Target: Response regulator receiver protein

Target sequence: MKIVVADDLLEMRLYLERLLVNWGHEVLLAVEDGMELVTAAQHHAPELIVTDIDMPNLDGDDAILRVWEFQPVPVILISAFDLPAKLEGHPNLSMLRYLSKPVIQGELRAAVDSFEPEFRCSV

Starting binder sequence: KKEKKRKKKRFDATDKNLKKRLAELKKEFRELYKKFYKKILKAGDSNGGSVDEIFEEIEKEFVRKFFKLKREARKLLKKLKQIKKKIKKLQ

Predicted starting complex, target first:
Amino acid sequence: MKIVVADDLLEMRLYLERLLVNWGHEVLLAVEDGMELVTAAQHHAPELIVTDIDMPNLDGDDAILRVWEFQPVPVILISAFDLPAKLEGHPNLSMLRYLSKPVIQGELRAAVDSFEPEFRCSV
Amino acid sequence: KKEKKRKKKRFDATDKNLKKRLAELKKEFRELYKKFYKKILKAGDSNGGSVDEIFEEIEKEFVRKFFKLKREARKLLKKLKQIKKKIKKLQ
């Protein structure tokens, strides 16, 4: 899959990129805030977004709400503590997965694989 | 009327203290997962890539530390929810 990654922590962006590329995905861009995430989604039309919630300028959940206004893209949303209430009841919830920090590689892989049935079948 | 104002002042001070402690705890959590990811990346570099067993051992090392911080954060969030309800009742 073609993926955009968003997290304000460099080590997290590097970790996520390494795992996703190792599993055969393409990381189109790794951004550090929610405003950059919205812009990247507009320009690159990713097949999956992996984003943290707590980011400068615009939080990840707010960024995803903006992205879904123009493109219903699958999202893995990463949370430190609790799931955000503002996404409850959204019609696109079937395209959303939540992961809790720290992101464990097995849990991330399972979440990614849940959006890529074609990839699983061909491997 | 005076009693309500004094109660609200105490509740507002408690709310501020809980929010300050939560902000400190979020900072501790951020530093901990920064250390975690740094260690994972170093282990991957030293072994010429991803080595699942080494990553799992590092994950196990950090999980208990994360659990402790998450448990404390959950307690603070519960207290914040309770104090917000008390402040609303005085308005």
């Amino acid at each position: 899959m073609k993926i955009v990654v968003a997290d304000d922590l460099l080590e997290m962006r590097l970790y996520l990129e390494r795992l996703l590329v190792n599993w055969g995905h393409e990381v189109l861009l790794a951004v550090e805030d929610g405003m950059e995430l919205v812009t990247a989604a507009q320009h690159h039309a990713p097949e999956l977004i992996v984003t943290d919630i707590d980011m400068p300028n615009l939080d990840g959940d707010d960024a995803i709400l903006r992205v879904w206004e123009f493109q219903p893209v699958p999202v893995i949303l990463i949370s430190a503590f609790d799931l955000p209430a503002k996404l409850e009841g959204h019609p696109n919830l079937s395209m959303l997965r939540y992961l809790s920090k720290p992101v464990i590689q097995g849990e991330l892989r399972a979440a990614v694989d849940s959006f890529e049935p074609e990839f699983r079948c061909s491997v | 009327k005076k009693e309500k104002k004094r109660k609200k002042k105490r509740f507002d001070a408690t709310d501020k203290n809980l929010k300050k402690r939560l902000a400190e705890l979020k900072k501790e959590f951020r530093e901990l997962y920064k250390k975690f990811y740094k260690k994972i990346l170093k282990a991957g570099d030293s072994n010429g890539g991803s080595v699942d067993e080494i990553f799992e051992e590092i994950e196990k090392e950090f999980v208990r530390k994360f659990f402790k911080l998450k448990r404390e954060a959950r307690k603070l969030l519960k207290k914040l929810k309770q104090i917000k309800k008390k402040i609303k009742k005085l308005q």

All structures and binding effects here are predictions from computer-modelled interfaces, not measurements.

## Candidate 1

How do the replacements p.Tyr33Asp, p.Leu41Asn and p.Phe66Tyr affect the starting binder?

Prediction: Together they are predicted to stabilize the complex, and this candidate becomes the reference, the design to build on and compare against. Binder Asp33 forms a salt bridge with target Lys101, where tyrosine offers a hydrogen bond. Binder Asn41 gives up leucine's contacts with target Leu14 and Arg18 but hydrogen-bonds to Glu11. Binder Tyr66 reaches target Lys101 as well as Pro102. Better polar pairing may explain the gain, though no replacement is tested alone.

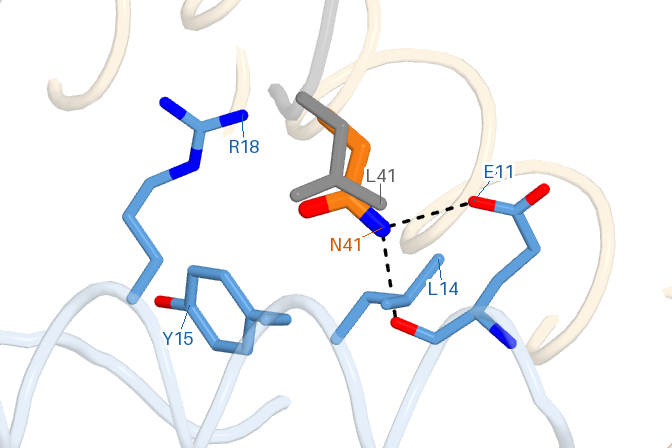
Close-up of p.Leu41Asn, with the old side chain gray, the new one orange and target Glu11, Leu14, Tyr15 and Arg18 blue. Only one of the repeated predictions is pictured each time, with dashes for its possible hydrogen bonds; the text counts only contacts that most of the models share.

## Candidate 2

What follows from p.Phe29Leu and p.Lys70Pro?

Prediction: The pair is expected to reduce affinity, so the reference stays. The smaller binder Leu29 keeps target Ala80 but loses Phe81. Binder Pro70 touches target Ala80 but lacks lysine's hydrogen bonds to Ser100 and the Lys101 backbone. Proline may also strain the binder's second helix.

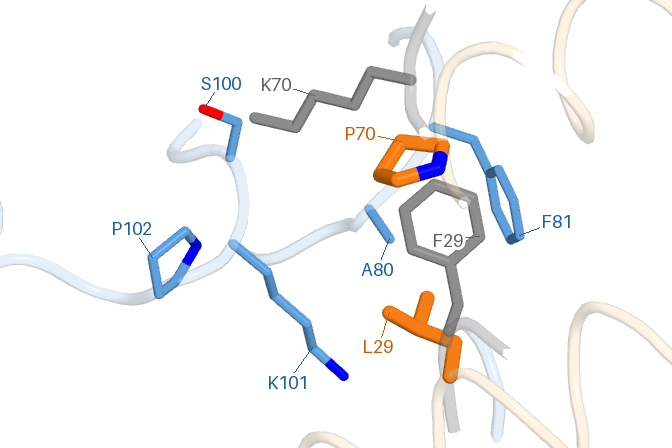
Replacements p.Lys70Pro and p.Phe29Leu with target Ala80, Phe81, Ser100 and Lys101.

## Candidate 3

How does the binder fare with p.Tyr37Glu and p.Ile40Val?

Prediction: It is predicted to bind more weakly and is set aside. Binder Glu37 gains target Leu9 but loses Tyr15. Binder Val40 still meets that ring, while Asn41 no longer rests against it. Plausibly, target Tyr15 is less well covered, and the new carboxylate sits poorly beside target Glu11.

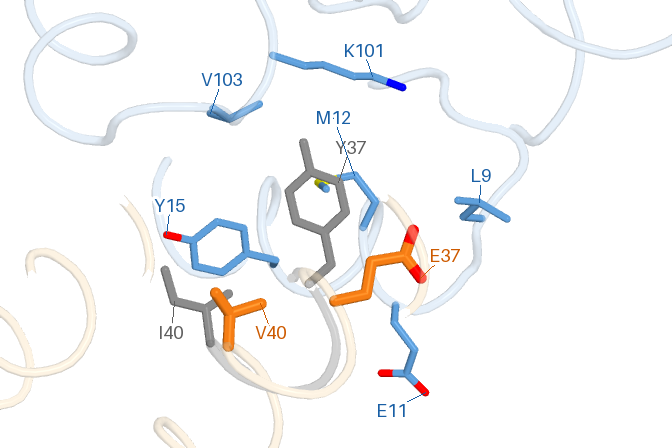
Replacements p.Tyr37Glu and p.Ile40Val with target Leu9, Glu11, Met12 and Tyr15.

## Candidate 4

What about p.Tyr37Phe and p.Ile40Leu at the same positions?

Prediction: The calculation favors this pair, and both enter the reference. Binder Phe37 retains target Glu11, Met12 and Tyr15 and adds Val103, suggesting that this largely nonpolar patch suits a ring without a hydroxyl. Binder Leu40, like isoleucine, lies against target Tyr15. Elsewhere on the first helix, Leu22 and Lys26 now meet target Phe81.

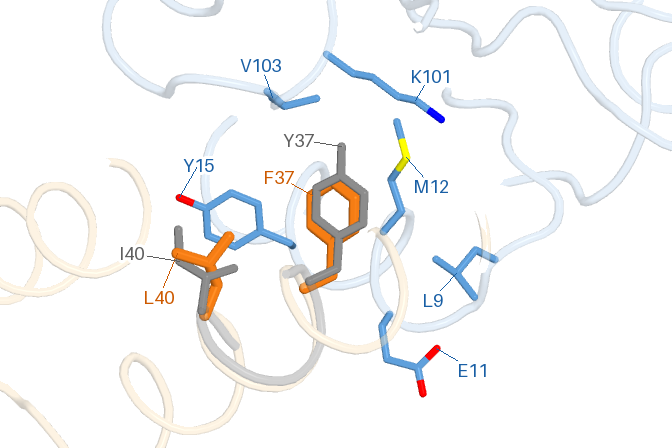
Replacements p.Tyr37Phe and p.Ile40Leu with target Glu11, Met12, Tyr15 and Val103.

## Candidate 5

What is the effect of p.Phe37Tyr with p.Glu59Asp?

Prediction: They are predicted to destabilize the complex greatly, and neither is kept. Binder Tyr37 trades packing against target Val103 for a hydrogen bond to its backbone. Binder Asp59 loses glutamate's contact with target Ile104 and its hydrogen bond to the Gln105 backbone. Binder Phe55 also parts from target Tyr15 and Gln105. Aspartate preserves the charge, so reach may matter at position 59.

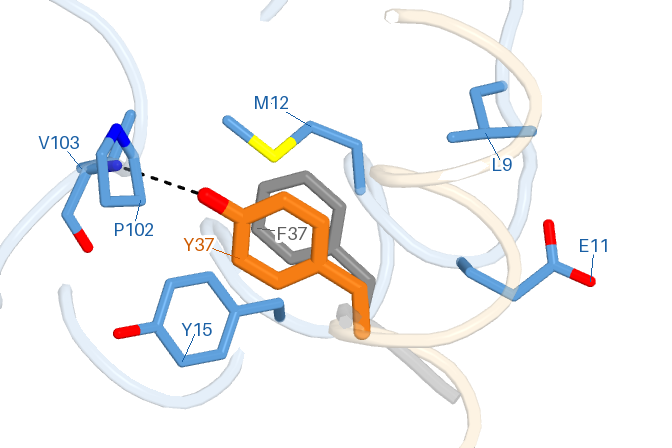
Replacement p.Phe37Tyr with target Glu11, Met12, Tyr15 and Val103.

## Candidate 6

Where do p.Leu22Phe, p.Arg30Gln and p.Phe55Tyr lead?

Prediction: The set is predicted to be neutral, and the reference stands. Binder Phe22 maintains contact with target Phe81, and binder Tyr55 keeps target Tyr15, Leu19 and Gln105 while losing Arg18. Binder Gln30 gives up the salt bridge to target Asp8, which may therefore contribute little.

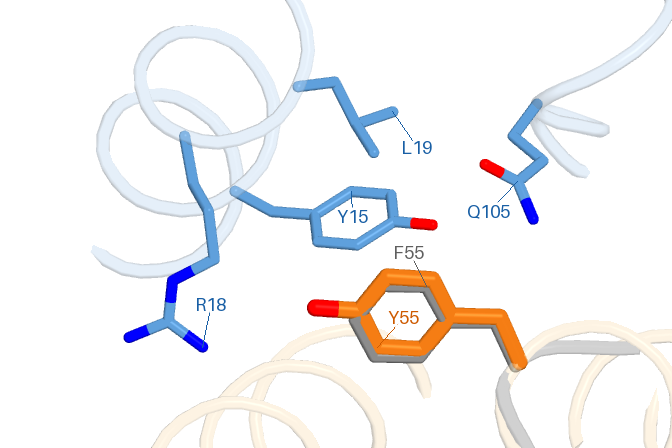
Replacement p.Phe55Tyr with target Tyr15, Arg18, Leu19 and Gln105.

## Candidate 7

How do p.Phe36Tyr, p.Lys39Pro, p.Gly44Leu and p.Phe55Ile act together?

Prediction: They are expected to enhance affinity, and all join the reference. Binder Tyr36 keeps target Pro102 and adds packing and a backbone hydrogen bond at Val103. Where glycine only grazes target Arg18, binder Leu44 covers both that residue and Tyr15. Binder Ile55 retains only target Gln105, so Leu44 may take over surface vacated by Phe55. Binder position 39 makes no lasting target contact before or after, and its proline may simply be tolerated.

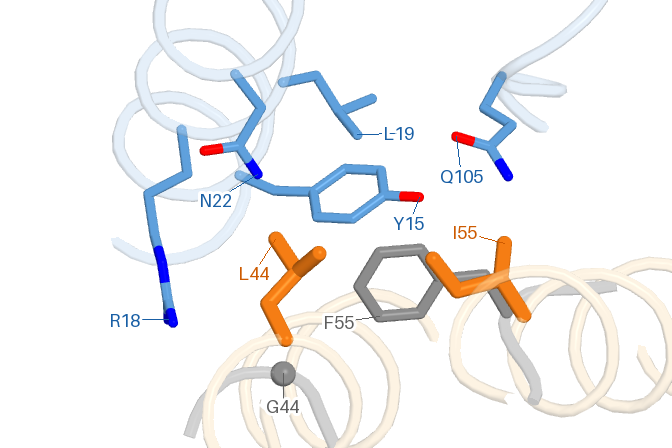
Replacements p.Phe55Ile and p.Gly44Leu with target Tyr15, Arg18, Leu19 and Gln105.

## Candidate 8

What happens with p.Lys34Leu, p.Leu44Val and p.Ile55Val?

Prediction: This candidate is disfavored by the calculation and dropped. Binder Leu34 still touches target Leu9, and binder Val44 still meets target Tyr15 and Arg18. However, binder Val55 only brushes target Gln105, and binder Asp52 loses its hydrogen bond to that residue. The shorter valines may fill this region less well.

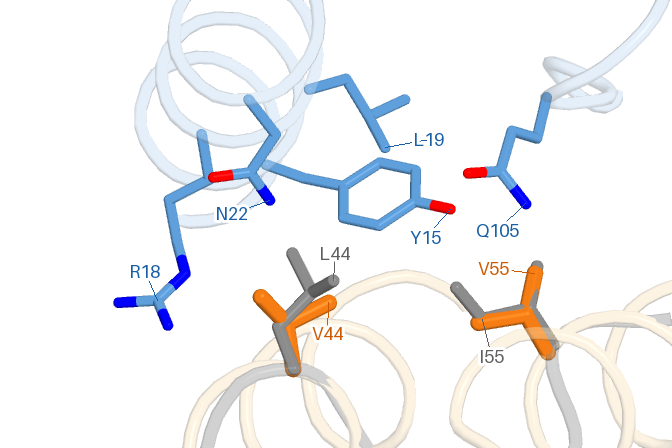
Replacements p.Leu44Val and p.Ile55Val with target Tyr15, Arg18 and Gln105.

## Candidate 9

What comes of p.Leu22Ile, p.Tyr36Leu, p.Asn41Asp and p.Glu59Ala?

Prediction: The combination is predicted to be strongly deleterious and is not kept. The binder cannot be placed reliably, so its new contacts are unknown. In the reference, binder Tyr36, Asn41 and Glu59 all hydrogen-bond to the target backbone. Leucine and alanine side chains cannot do so, and Asp41 might repel target Glu11.

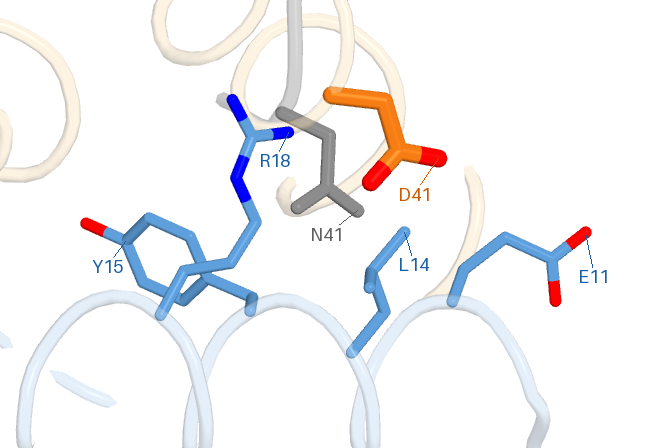
Replacement p.Asn41Asp, overlaid on the reference pose, with target Glu11, Leu14, Tyr15 and Arg18.

## Candidate 10

How does the complex respond to p.Ala23Asp and p.Lys65Thr?

Prediction: Affinity is expected to stay about the same, and the reference is retained. Neither binder position engages the target steadily before or after, which probably explains why the charge changes matter so little.

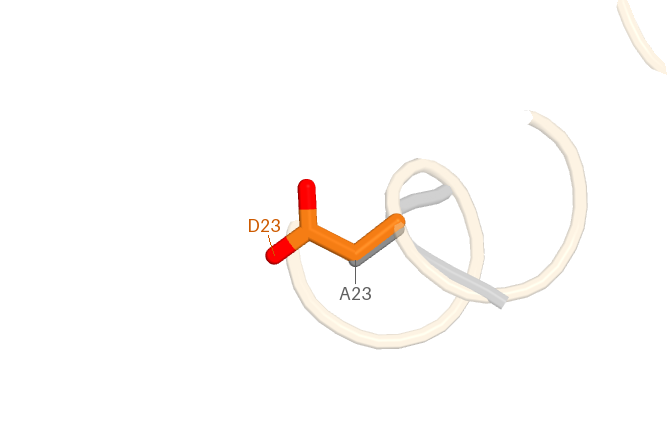
Replacement p.Ala23Asp, with no target residue near enough to draw.

## Candidate 11

What do p.Lys4Tyr, p.Lys16Asn and p.Arg30His do?

Prediction: The calculation shows no clear preference, so none is adopted. Binder positions 4 and 16 remain without stable target contacts. Binder His30 exchanges the salt bridge to target Asp8 for contact with Leu9, again suggesting that the bridge is dispensable.

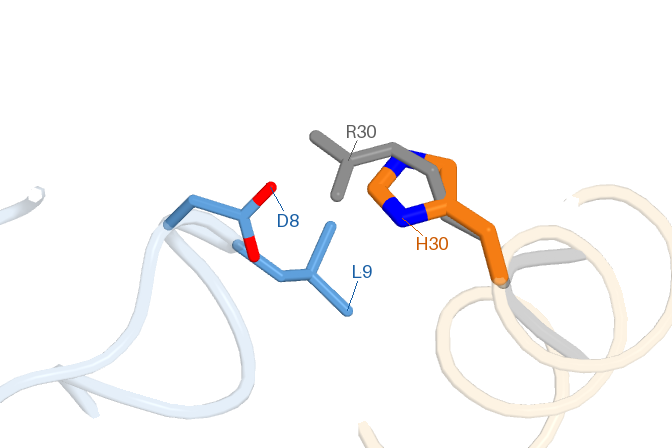
Replacement p.Arg30His with target Asp8 and Leu9.

## Candidate 12

How does a binder carrying p.Lys26Tyr, p.Tyr36Asn, p.Phe37Tyr and p.Asp45Gln compare?

Prediction: It is predicted to bind far more weakly and is discarded. Binder Asn36 loses tyrosine's hold on target Pro102 and Val103, and binder Tyr37 also loses target Val103. Binder Tyr26 and Gln45 give up salt bridges to target Asp54 and Arg18, respectively. Lost packing and lost charge pairing could both contribute.

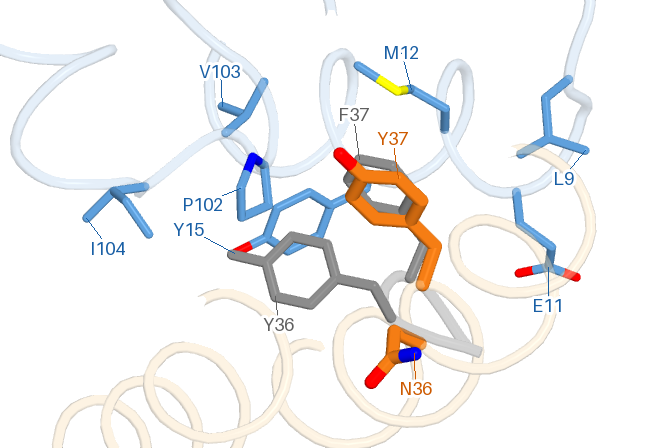
Replacements p.Phe37Tyr and p.Tyr36Asn with target Met12, Tyr15, Pro102 and Val103.

## Candidate 13

What results from p.Leu22Ile and p.Leu44Ala?

Prediction: Reduced affinity is expected, and both leucines stay. Binder Ile22 loses target Phe81, while binder Ala44 keeps target Arg18 but no longer reaches Tyr15. The hydrogen bond from binder Asp52 to target Gln105 also disappears. Leucine's shape and length may cover the target's aromatic rings better.

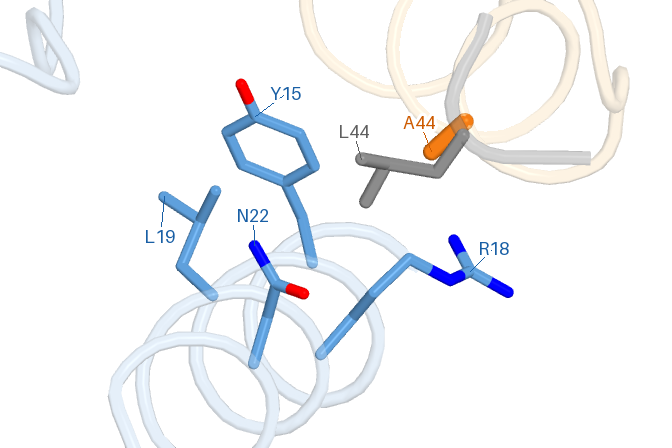
Replacement p.Leu44Ala with target Tyr15, Arg18, Leu19 and Asn22.

## Candidate 14

How does the calculation treat p.Arg74Gln and p.Gln82Ala?

Prediction: The pair is predicted to be neutral, leaving the reference in place. Binder Gln74 only skims target Asp82, where arginine forms a salt bridge, and the binder's own position 82 has no steady partner either way. Competition from water may make this bridge worth little.

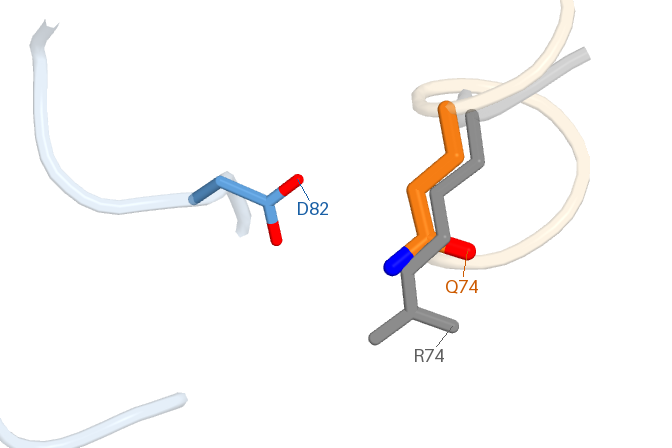
Replacement p.Arg74Gln with target Asp82.

## Candidate 15

What is expected of p.Arg30His, p.Lys38Thr and p.Leu77Thr?

Prediction: Computed binding is essentially unchanged, and none is carried forward. Binder His30 lacks the salt bridge to target Asp8, binder Thr38 gains a glancing contact with target Glu11, and binder Thr77 scarcely reaches target Phe81. Leucine's packing at position 77 appears nonessential.

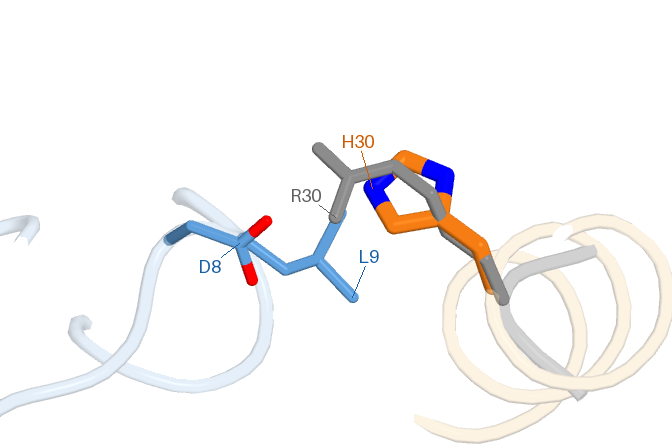
Replacement p.Arg30His beside target Asp8 and Leu9.

## Candidate 16

What if p.Arg30His and p.Leu77Thr come with p.Lys78Asp?

Prediction: The complex is predicted to be about as stable as with the reference, which is kept. Binder His30 shifts from target Asp8 to Leu9, and binder Thr77 has only faint contact with target Phe81. The charge reversal at binder position 78 involves no steady target contact, which may be why it is tolerated.

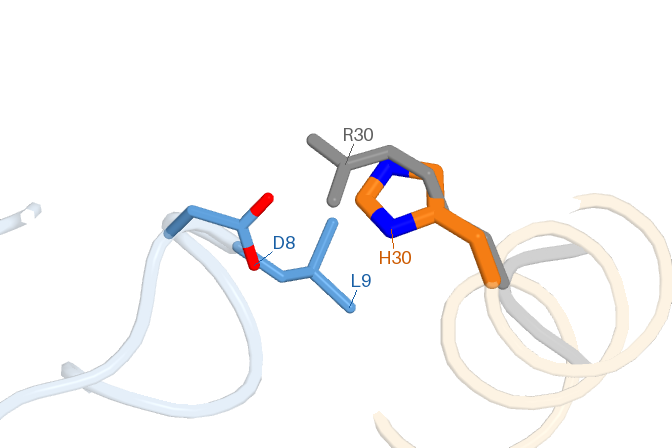
Target Asp8 and Leu9 alongside replacement p.Arg30His.

## Candidate 17

How do p.Arg30Gln, p.Leu44Ser and p.Tyr66Ile affect binding?

Prediction: They are expected to reduce affinity sharply and are rejected. No dependable binding arrangement emerges, so only the old contacts offer clues. Binder Gln30 is tolerated in candidate 6, which points toward the loss of binder Leu44 against target Tyr15 and Arg18, of binder Tyr66 against target Lys101 and Pro102, or both.

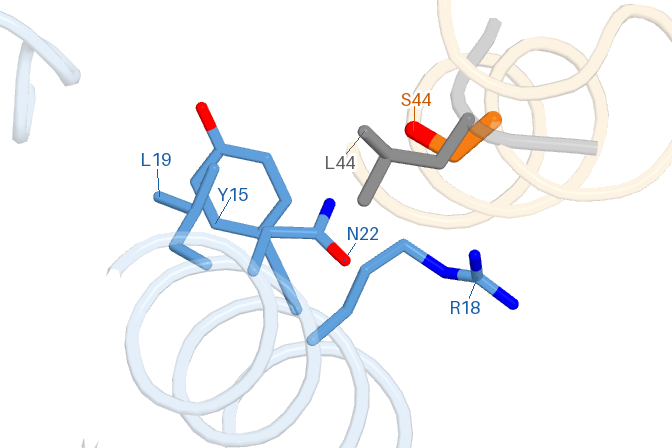
Replacement p.Leu44Ser with target Tyr15, Arg18, Leu19 and Asn22.

## Candidate 18

What is the outcome of p.Leu40Lys, p.Asp52Ser, p.Glu59Lys and p.Leu77Arg?

Prediction: They are heavily disfavored by the calculation, and the reference holds. The modelled placement is too uncertain to read contacts from. Binder positions 40 and 77 put charges where leucines meet target Tyr15 and Phe81, while positions 52 and 59 lose the carboxylates that hydrogen-bond to target Gln105. Any of these could contribute.

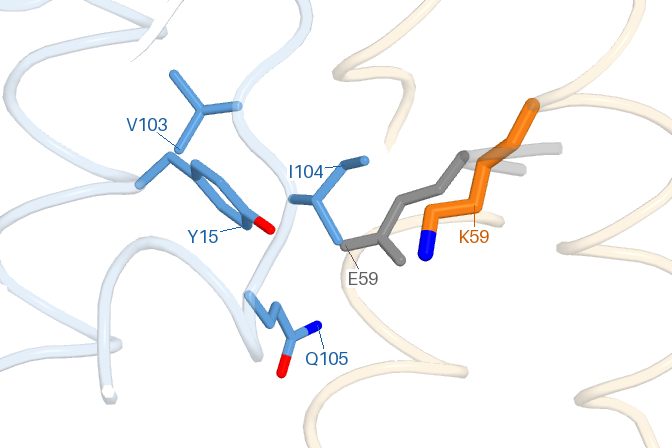
Replacement p.Glu59Lys with target Tyr15, Val103, Ile104 and Gln105.

## The resulting design

Candidate 7 is the best overall, combining its own replacements with those of candidates 1 and 4. It is predicted to bind far more tightly than the starting binder, with a confidently modelled interface.

Final binder sequence: KKEKKRKKKRFDATDKNLKKRLAELKKEFRELDKKYFKPLNKALDSNGGSVDEIIEEIEKEFVRKYFKLKREARKLLKKLKQIKKKIKKLQ

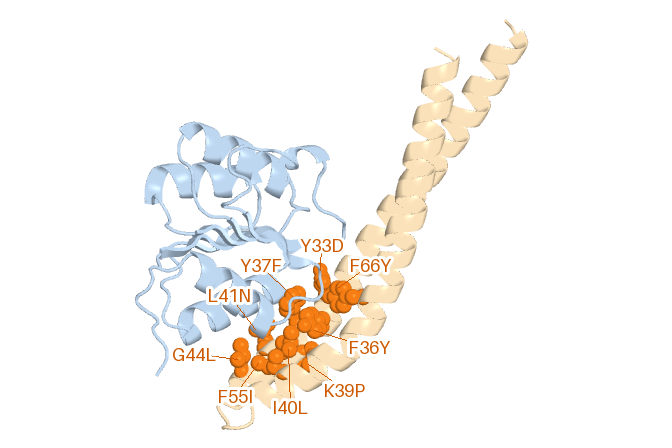
The whole final complex, with the target pale blue, the binder pale orange and side chains that differ from the start as orange spheres.

## What the target wants

Because replacements come in groups, preferences at single positions are inferences. The predictions favor a nonpolar core on the binder's first helix: Phe37 against target Met12, Tyr15 and Val103, with leucines at 40 and 44 covering target Tyr15. Binder Leu22 and Phe29 supply another patch at target Phe81, and aromatic residues at binder positions 36 and 66 meet target Pro102.

Around this packing, they favor polar side chains that reach the target backbone: binder Tyr36 to target Val103, binder Asn41 to target Glu11 and Tyr15, binder Glu59 to target Gln105, and binder Lys70 to target Lys101. Binder Asp33 complements the charge of target Lys101, whereas the salt bridges of binder Arg30 and Arg74 appear optional.

The predictions argue against shrinking binder Leu44, charging position 40, replacing Phe37 with tyrosine or glutamate, or putting proline at 70. Every candidate that removes binder Glu59, or the aromatic ring at 36 or 66, is strongly disfavored by the calculation.